# A nanobody against a helical site on a Bacteroidota RNA-binding protein

The site on this RNA-binding protein from Bacteroidota posed a problem of mixed chemistry. Its helices placed leucine and isoleucine beside lysine, glutamate and hydroxyl groups, so a binder had to cover nonpolar surface without stranding polar groups away from water.

Target sequence: MGSYSIGEALNLLLERSKWKPKVTELRMREEWEAITSKTIAKYTRDVKLQNGVLTIYTDVAPLKQELFFGKEQLIRNINEYFKEMVVNDIVVK

Starting nanobody (VHH): QLQLVESGGGLVQAGGSMRLSCAASRNVKFPYMGWHRQAPGKQRELVAKIEFDSIDYADSVKGRFTISRDNTKNTVYLQMNSLKVEDTAVYYCAAAEGLFSPPYWGQGTQVTVSS

Computed backbone of the complex, before any changes:
Amino acid sequence: MGSYSIGEALNLLLERSKWKPKVTELRMREEWEAITSKTIAKYTRDVKLQNGVLTIYTDVAPLKQELFFGKEQLIRNINEYFKEMVVNDIVVK
Amino acid sequence: QLQLVESGGGLVQAGGSMRLSCAASRNVKFPYMGWHRQAPGKQRELVAKIEFDSIDYADSVKGRFTISRDNTKNTVYLQMNSLKVEDTAVYYCAAAEGLFSPPYWGQGTQVTVSS
Repeated sequence: MGSYSIGEALNLLLERSKWKPKVTELRMREEWEAITSKTIAKYTRDVKLQNGVLTIYTDVAPLKQELFFGKEQLIRNINEYFKEMVVNDIVVK
Repeated sequence: QLQLVESGGGLVQAGGSMRLSCAASRNVKFPYMGWHRQAPGKQRELVAKIEFDSIDYADSVKGRFTISRDNTKNTVYLQMNSLKVEDTAVYYCAAAEGLFSPPYWGQGTQVTVSS
């Protein structure tokens, strides 16, 4: 309830919604080890988050298998870490 | 049914060394094996683990303890050097079939370090 006009309030809401996915992706990347583990982080080349789909890049075949078969648990762990539904699917590349 | 059997514990003087072993009863490669310990009145804590080829240690044991494994025997070892009285605990072997699977635990082996 500020002194904002309706136009100013709408712009602030639009800017927050525009930046929230980028902030979430940045936190995902920066906090990846805390979210997952030292092993997963060590062998992860990059993570990308788009439209609720987290793409995890790794060159280690055994880790790809573990992430694929464990993706439901990993989704739960990530969303619990952020205390909101930020990921609904995982793709491993 | 999987069983983990620890061995090698006992009494040792401070500054001494000891090697723990843990053998799995099934001929299955575990991607994740490790050691935890629980001192009297304390919660169980991670000591060292191997996940794939990645090794991790608790800060309190870095440089003194070395974890290794023999995949042909499904056995994990903990070499403990420069032992301190604070290392006195029951040491538990753990193994998991996947990164997200609950671990199996051994019964534990007592390590007592006297001054």

No experiments were involved: all structures and binding effects were computational predictions. Residues are numbered sequentially along each chain, without an antibody numbering scheme.

At the start, the binder's CDR2 loop gathered around target Thr39, while CDR3 lay against Ile40 and the helix running through Glu66 and Leu74. Each variant was built on the baseline, the best design up to that point, and compared with it.

## The CDR3 tip and the surroundings of target Thr39

Mutating Pro31 to Leu, Leu99 to Arg and Phe100 to Ile was predicted to leave the binder holding the target less tightly. In the baseline, binder Leu99 rested against target Ile40 and Glu66, Phe100 covered Leu67, Gly70, Gln73 and Leu74, and Pro31 in CDR1 grazed Glu66. The variant could not be placed reliably, so the cost of putting a charge on nonpolar surface was only one possible explanation.

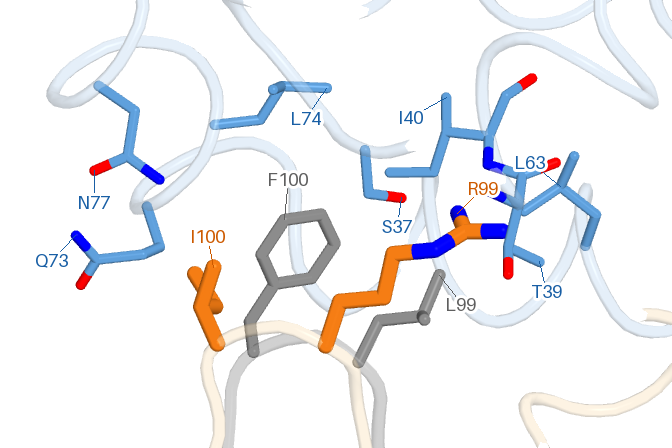
Phe100 to Ile and Leu99 to Arg, overlaid on the baseline pose near target Ile40 and Leu74, with old side chains gray, new ones orange and target residues blue. These views use one predicted model apiece and draw its polar contacts as dashes; only those that persist from model to model count as bonds in the text.

For Glu51 to Ser, Ser54 to Met and Phe100 to Tyr, the computed verdict was destabilizing for binding. Both CDR2 residues had touched target Thr39, Glu51 through a hydrogen bond. No dependable structure emerged to show which mutation mattered.

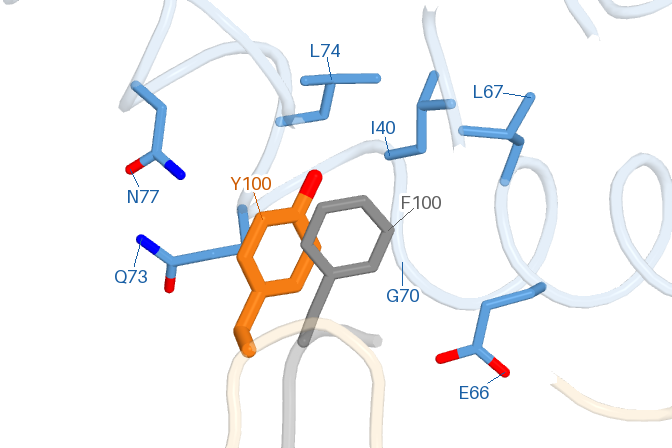
Phe100 to Tyr among target Leu67, Gly70, Gln73 and Leu74.

With Glu51 to Asn alone, predicted affinity fell. The binding geometry was uncertain, but asparagine is shorter than glutamate and uncharged, and it may have been unable to keep the hydrogen bond to target Thr39.

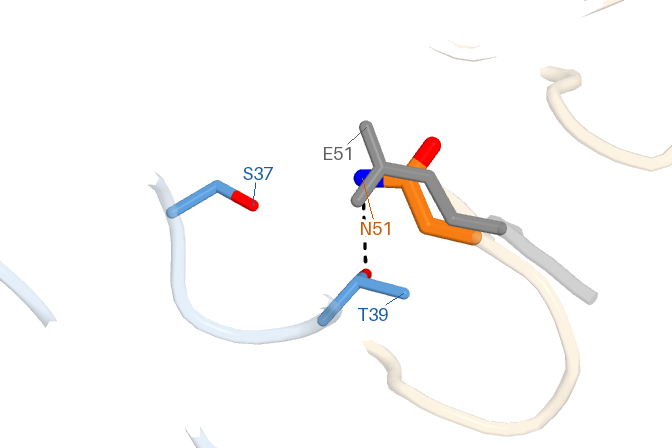
Glu51 to Asn beside target Ser37 and Thr39.

Val28 to Ala with Ser54 to Asp was expected to tighten binding, and this variant replaced the starting design as the baseline. Binder Ser54 had simply leaned on target Thr39, whereas Asp54 also hydrogen-bonded to it and formed a salt bridge with Lys42. Binder position 28 made no lasting contact in either form, so aspartate was the likelier contributor, although it was not tested alone.

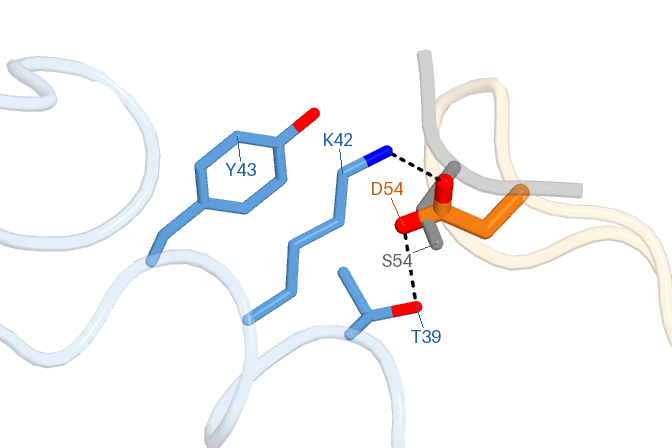
Ser54 to Asp with target Thr39, Lys42 and Tyr43.

## The surface around target Ile40, Leu63 and Glu66

The next variant combined Asp54 to Ile, Leu99 to Phe and Phe100 to Tyr, and the prediction was strongly destabilizing. Isoleucine could not reproduce the polar bonds to target Thr39 and Lys42, and both CDR3 side chains grew. Without a trustworthy model, lost bonding could not be distinguished from crowding.

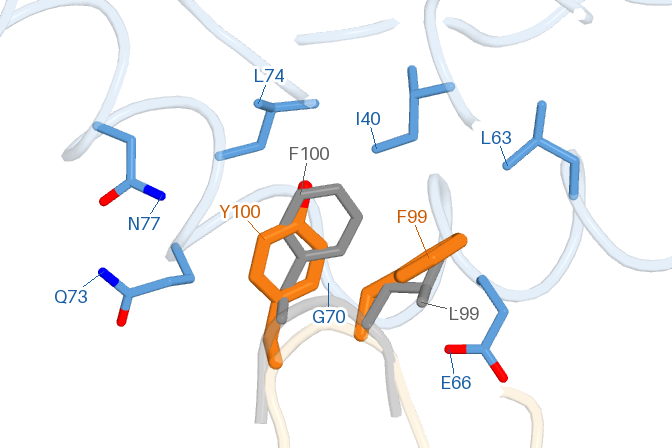
Phe100 to Tyr and Leu99 to Phe near target Ile40, Glu66 and Leu74.

When the only mutation was Leu99 to Asn, modelled affinity fell sharply. Leucine had covered target Ile40 while making a backbone hydrogen bond to Glu66. Asparagine is similar in size but polar, which suggested a need for nonpolar contact here, though the variant's placement was unresolved.

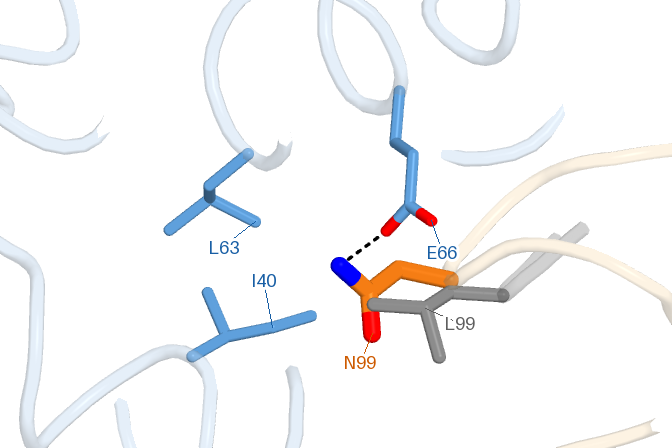
Leu99 to Asn facing target Ile40, Leu63 and Glu66.

Pro31 to Tyr, Phe52 to Lys and Leu99 to Ile were together predicted to leave binding far weaker. Binder Phe52 had lain across target Thr39, Pro62, Leu63 and Glu66, a partly nonpolar patch where burying lysine could be costly. With three mutations and no credible arrangement of the complex, that remained conjecture.

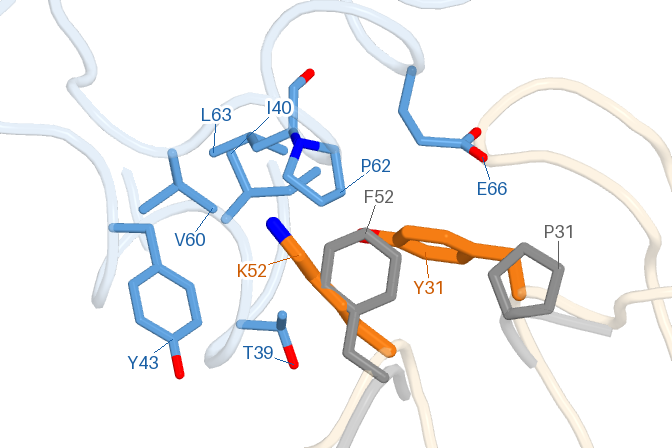
Phe52 to Lys and Pro31 to Tyr, overlaid on the baseline pose near target Pro62, Leu63 and Glu66.

For Glu51 to Gln, Glu97 to Asp and Phe100 to Tyr, the computed verdict was a large loss of binding. Binder Glu97 had only brushed target Glu66, so the more involved positions 51 and 100 were likelier causes, but no reliable geometry was obtained. Every variant containing Tyr100 had fared poorly, always alongside other mutations.

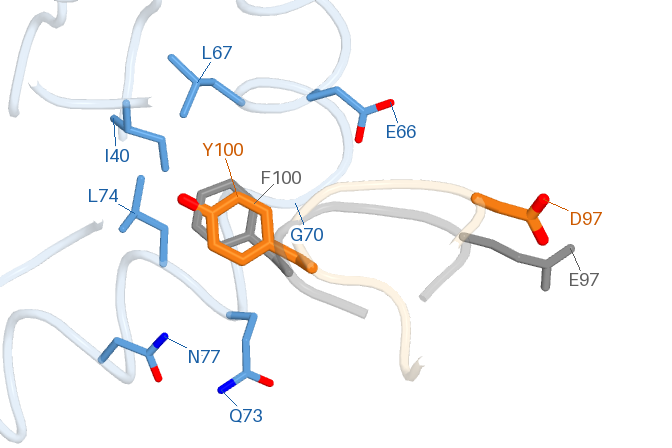
Phe100 to Tyr and Glu97 to Asp with target Glu66, Leu67 and Leu74.

Through Phe52 to Leu alone, predicted affinity rose greatly, and the mutation was carried forward. Leucine kept the contacts with target Thr39 and Leu63 and gave up Pro62 and Glu66. Elsewhere, binder Pro31 settled against Glu66, while Asp54 packed against Lys42 and moved its hydrogen bond from Thr39 to Tyr43. The smaller side chain plausibly let its neighbours seat better, outweighing the surface it no longer covered.

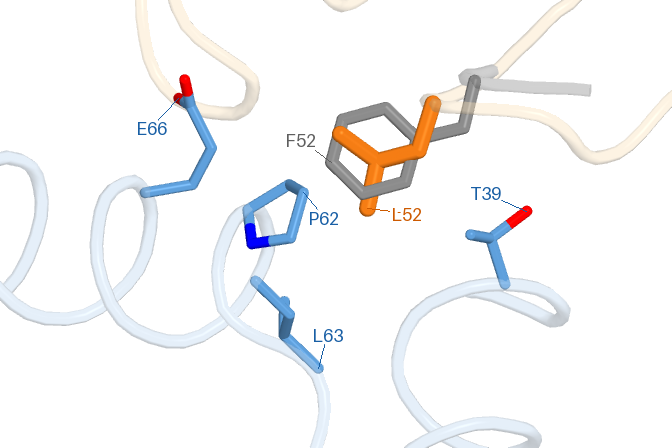
Phe52 to Leu beside target Thr39, Pro62, Leu63 and Glu66.

Leu52 to Phe with Gly98 to His was expected to leave the binder much less tightly bound. His98 in CDR3 gained a hydrogen bond to target Glu66 and contact with Phe69. However, binder Glu51 lost a hydrogen bond to target Ser37, and Asp54 switched back from Tyr43 to Thr39. Restoring phenylalanine could have explained the decline, leaving histidine's own effect unknown.

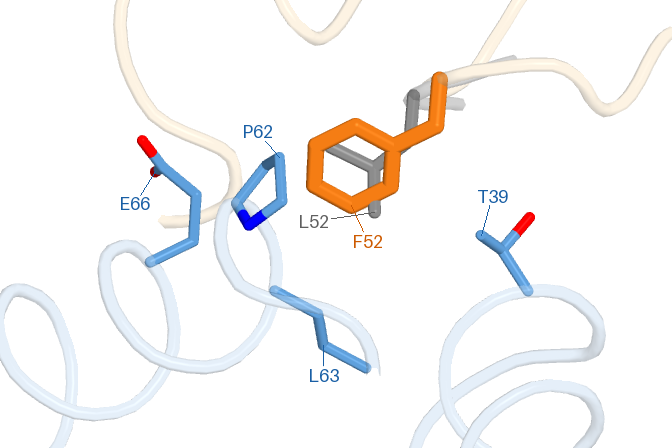
Leu52 to Phe beside target Thr39, Pro62 and Leu63.

## The charged and polar rim

The following variant carried Lys29 to Arg, Tyr32 to Trp and Ser101 to Glu. The prediction was stabilizing for binding, and all three entered the baseline. Arg29 in CDR1 formed a salt bridge with target Glu66, where lysine had made no persistent contact. Binder positions 32 and 101 had no steady partner before or after, and Asp54 took over from Glu51 in hydrogen-bonding to target Thr39. The salt bridge was a plausible cause, but no variant isolated it.

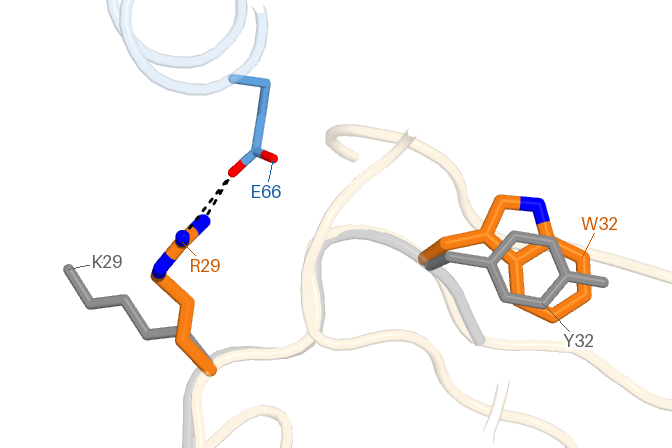
Lys29 to Arg and Tyr32 to Trp, shown with target Glu66.

With Asp54 to Glu, Asp56 to Glu and Gly98 to Asn, computed affinity fell. Binder Glu54 still engaged target Lys42 and Tyr43 but lost the hydrogen bond to Thr39, and Glu56 did not keep aspartate's salt bridge with Lys38. In CDR3, Leu99 lost its backbone hydrogen bond to target Glu66 as Phe100 gained one to Asn77. The longer acids may have fitted poorly, or replacing the flexible glycine may have shifted the loop.

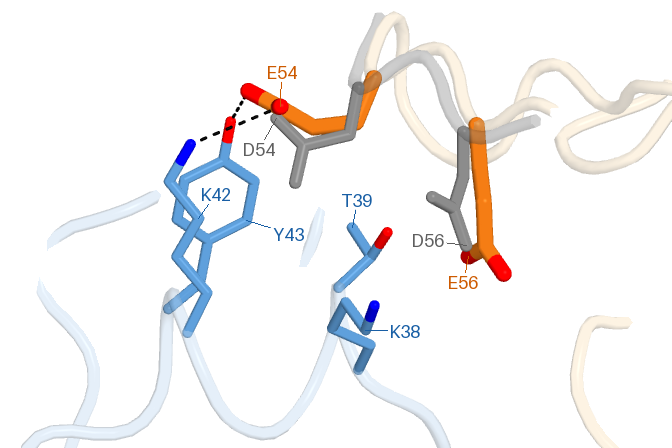
Asp54 to Glu and Asp56 to Glu near target Lys38, Thr39, Lys42 and Tyr43.

Arg29 to Met with Asp54 to Gln was predicted to leave binding about as tight, and the baseline was kept. The salt bridges to target Glu66 and Lys42 both disappeared. Binder Gln54 instead hydrogen-bonded to Lys42 and Tyr43, while binder Asp53 bonded to Tyr43 and Glu51 to Thr39. These bonds apparently compensated, suggesting that neither salt bridge was indispensable.

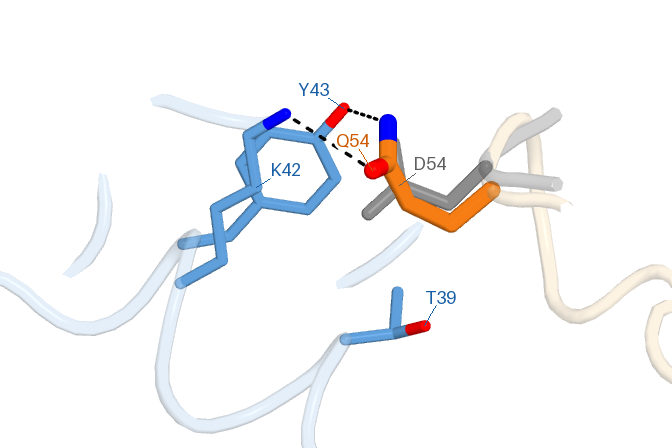
Asp54 to Gln with target Thr39, Lys42 and Tyr43.

## The nonpolar patch and its borders

For Phe100 to Ser, the modelled verdict was strongly destabilizing. The binder's ring had spanned target Ile40, Leu67, Gly70, Gln73 and Leu74, using the space that glycine leaves on a helix face. The variant had no well-defined binding mode, and a small polar side chain presumably could not fill that hollow.

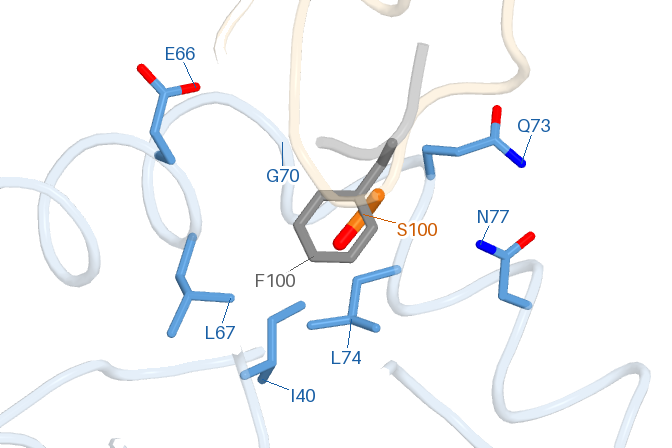
Phe100 to Ser among target Ile40, Leu67, Gly70 and Leu74.

After Pro31 to Glu, Asp54 to Trp and Gly98 to His, predicted affinity dropped steeply. Binder Glu31 brought a negative charge close to target Glu66, which lost its salt bridge with Arg29. Trp54 touched target Thr39 and Lys42 without aspartate's polar bonds. Repulsion and lost bonding may both have contributed, although binder His98 again hydrogen-bonded to Glu66.

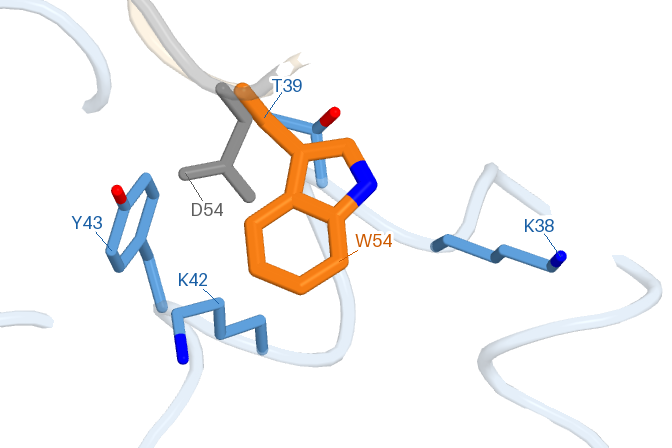
Asp54 to Trp near target Thr39, Lys42 and Tyr43.

Leu52 to Asn, Asp54 to Asn and Leu99 to His were expected to loosen binding greatly. The two binder leucines had covered target Leu63 and Ile40, respectively. The new contacts could not be determined, but the result was consistent with the earlier penalty for a polar residue at binder position 99.

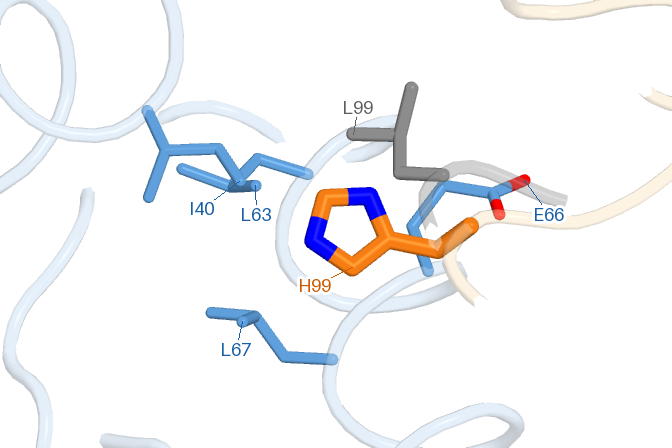
Leu99 to His, overlaid on the baseline pose near target Ile40, Leu63, Glu66 and Leu67.

For Leu99 to Ile alone, the computed effect was destabilizing. Isoleucine retained the contacts with target Ile40 and Glu66, including the backbone hydrogen bond, so its own contacts did not explain the result. Binder Asp54 lost its hold on target Tyr43, hinting that branching nearer the backbone altered how the nanobody sat.

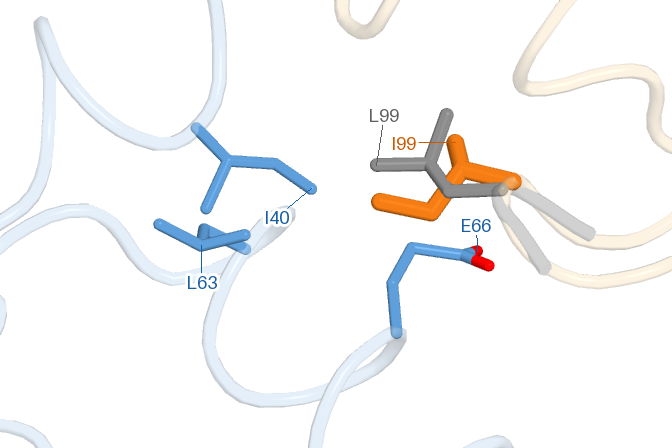
Leu99 to Ile facing target Ile40, Leu63 and Glu66.

Through Phe100 to Leu, modelled affinity fell a long way. Leucine still reached target Gly70, Gln73 and Leu74 but no longer met Ile40 or Leu67. Nonpolar character alone seemed insufficient, since spanning this patch apparently took the length and breadth of the phenyl ring.

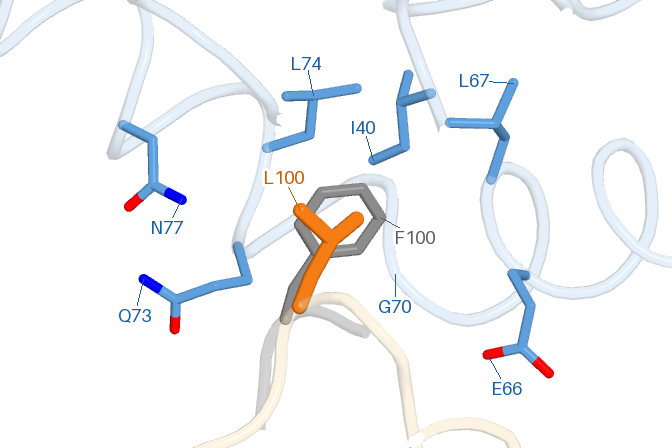
Phe100 to Leu among target Ile40, Leu67, Gly70, Gln73 and Leu74.

## The interface as a whole

The best design carried Val28 to Ala, Lys29 to Arg, Tyr32 to Trp, Phe52 to Leu, Ser54 to Asp and Ser101 to Glu. It was predicted to bind far better than the starting nanobody, and its interface was modelled with confidence.

Final sequence: QLQLVESGGGLVQAGGSMRLSCAASRNARFPWMGWHRQAPGKQRELVAKIELDDIDYADSVKGRFTISRDNTKNTVYLQMNSLKVEDTAVYYCAAAEGLFEPPYWGQGTQVTVSS

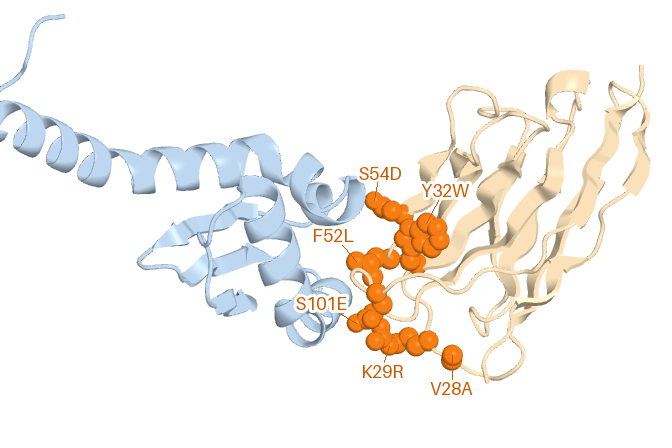
The final complex, with the target pale blue, the binder pale orange and the side chains that differ from the start as orange spheres.

The predictions favored three closely fitted nonpolar residues on the binder: Phe100 reaching from target Ile40 across Gly70 to Leu74, Leu99 against Ile40 and Glu66, and Leu52 against Thr39 and Leu63. Size preferences were local, as leucine far outperformed phenylalanine at position 52 and the reverse held at 100.

Around that core, they favored a hydrogen-bonding side chain at binder position 54 for target Lys42 and Tyr43, with aspartate retained and glutamine comparable in one combination. Binder Glu51 was preferred to asparagine beside target Ser37 and Thr39. Binder Asp56 and Arg29 offered opposite charges to target Lys38 and Glu66, although their separate contributions were not established.

The clearest things to avoid were polar replacements at binder positions 99 and 100, isoleucine at 99 and leucine at 100. Less directly, the combined variants argued against an acid next to target Glu66, bulky nonpolar residues at binder position 54 and replacements for binder Gly98.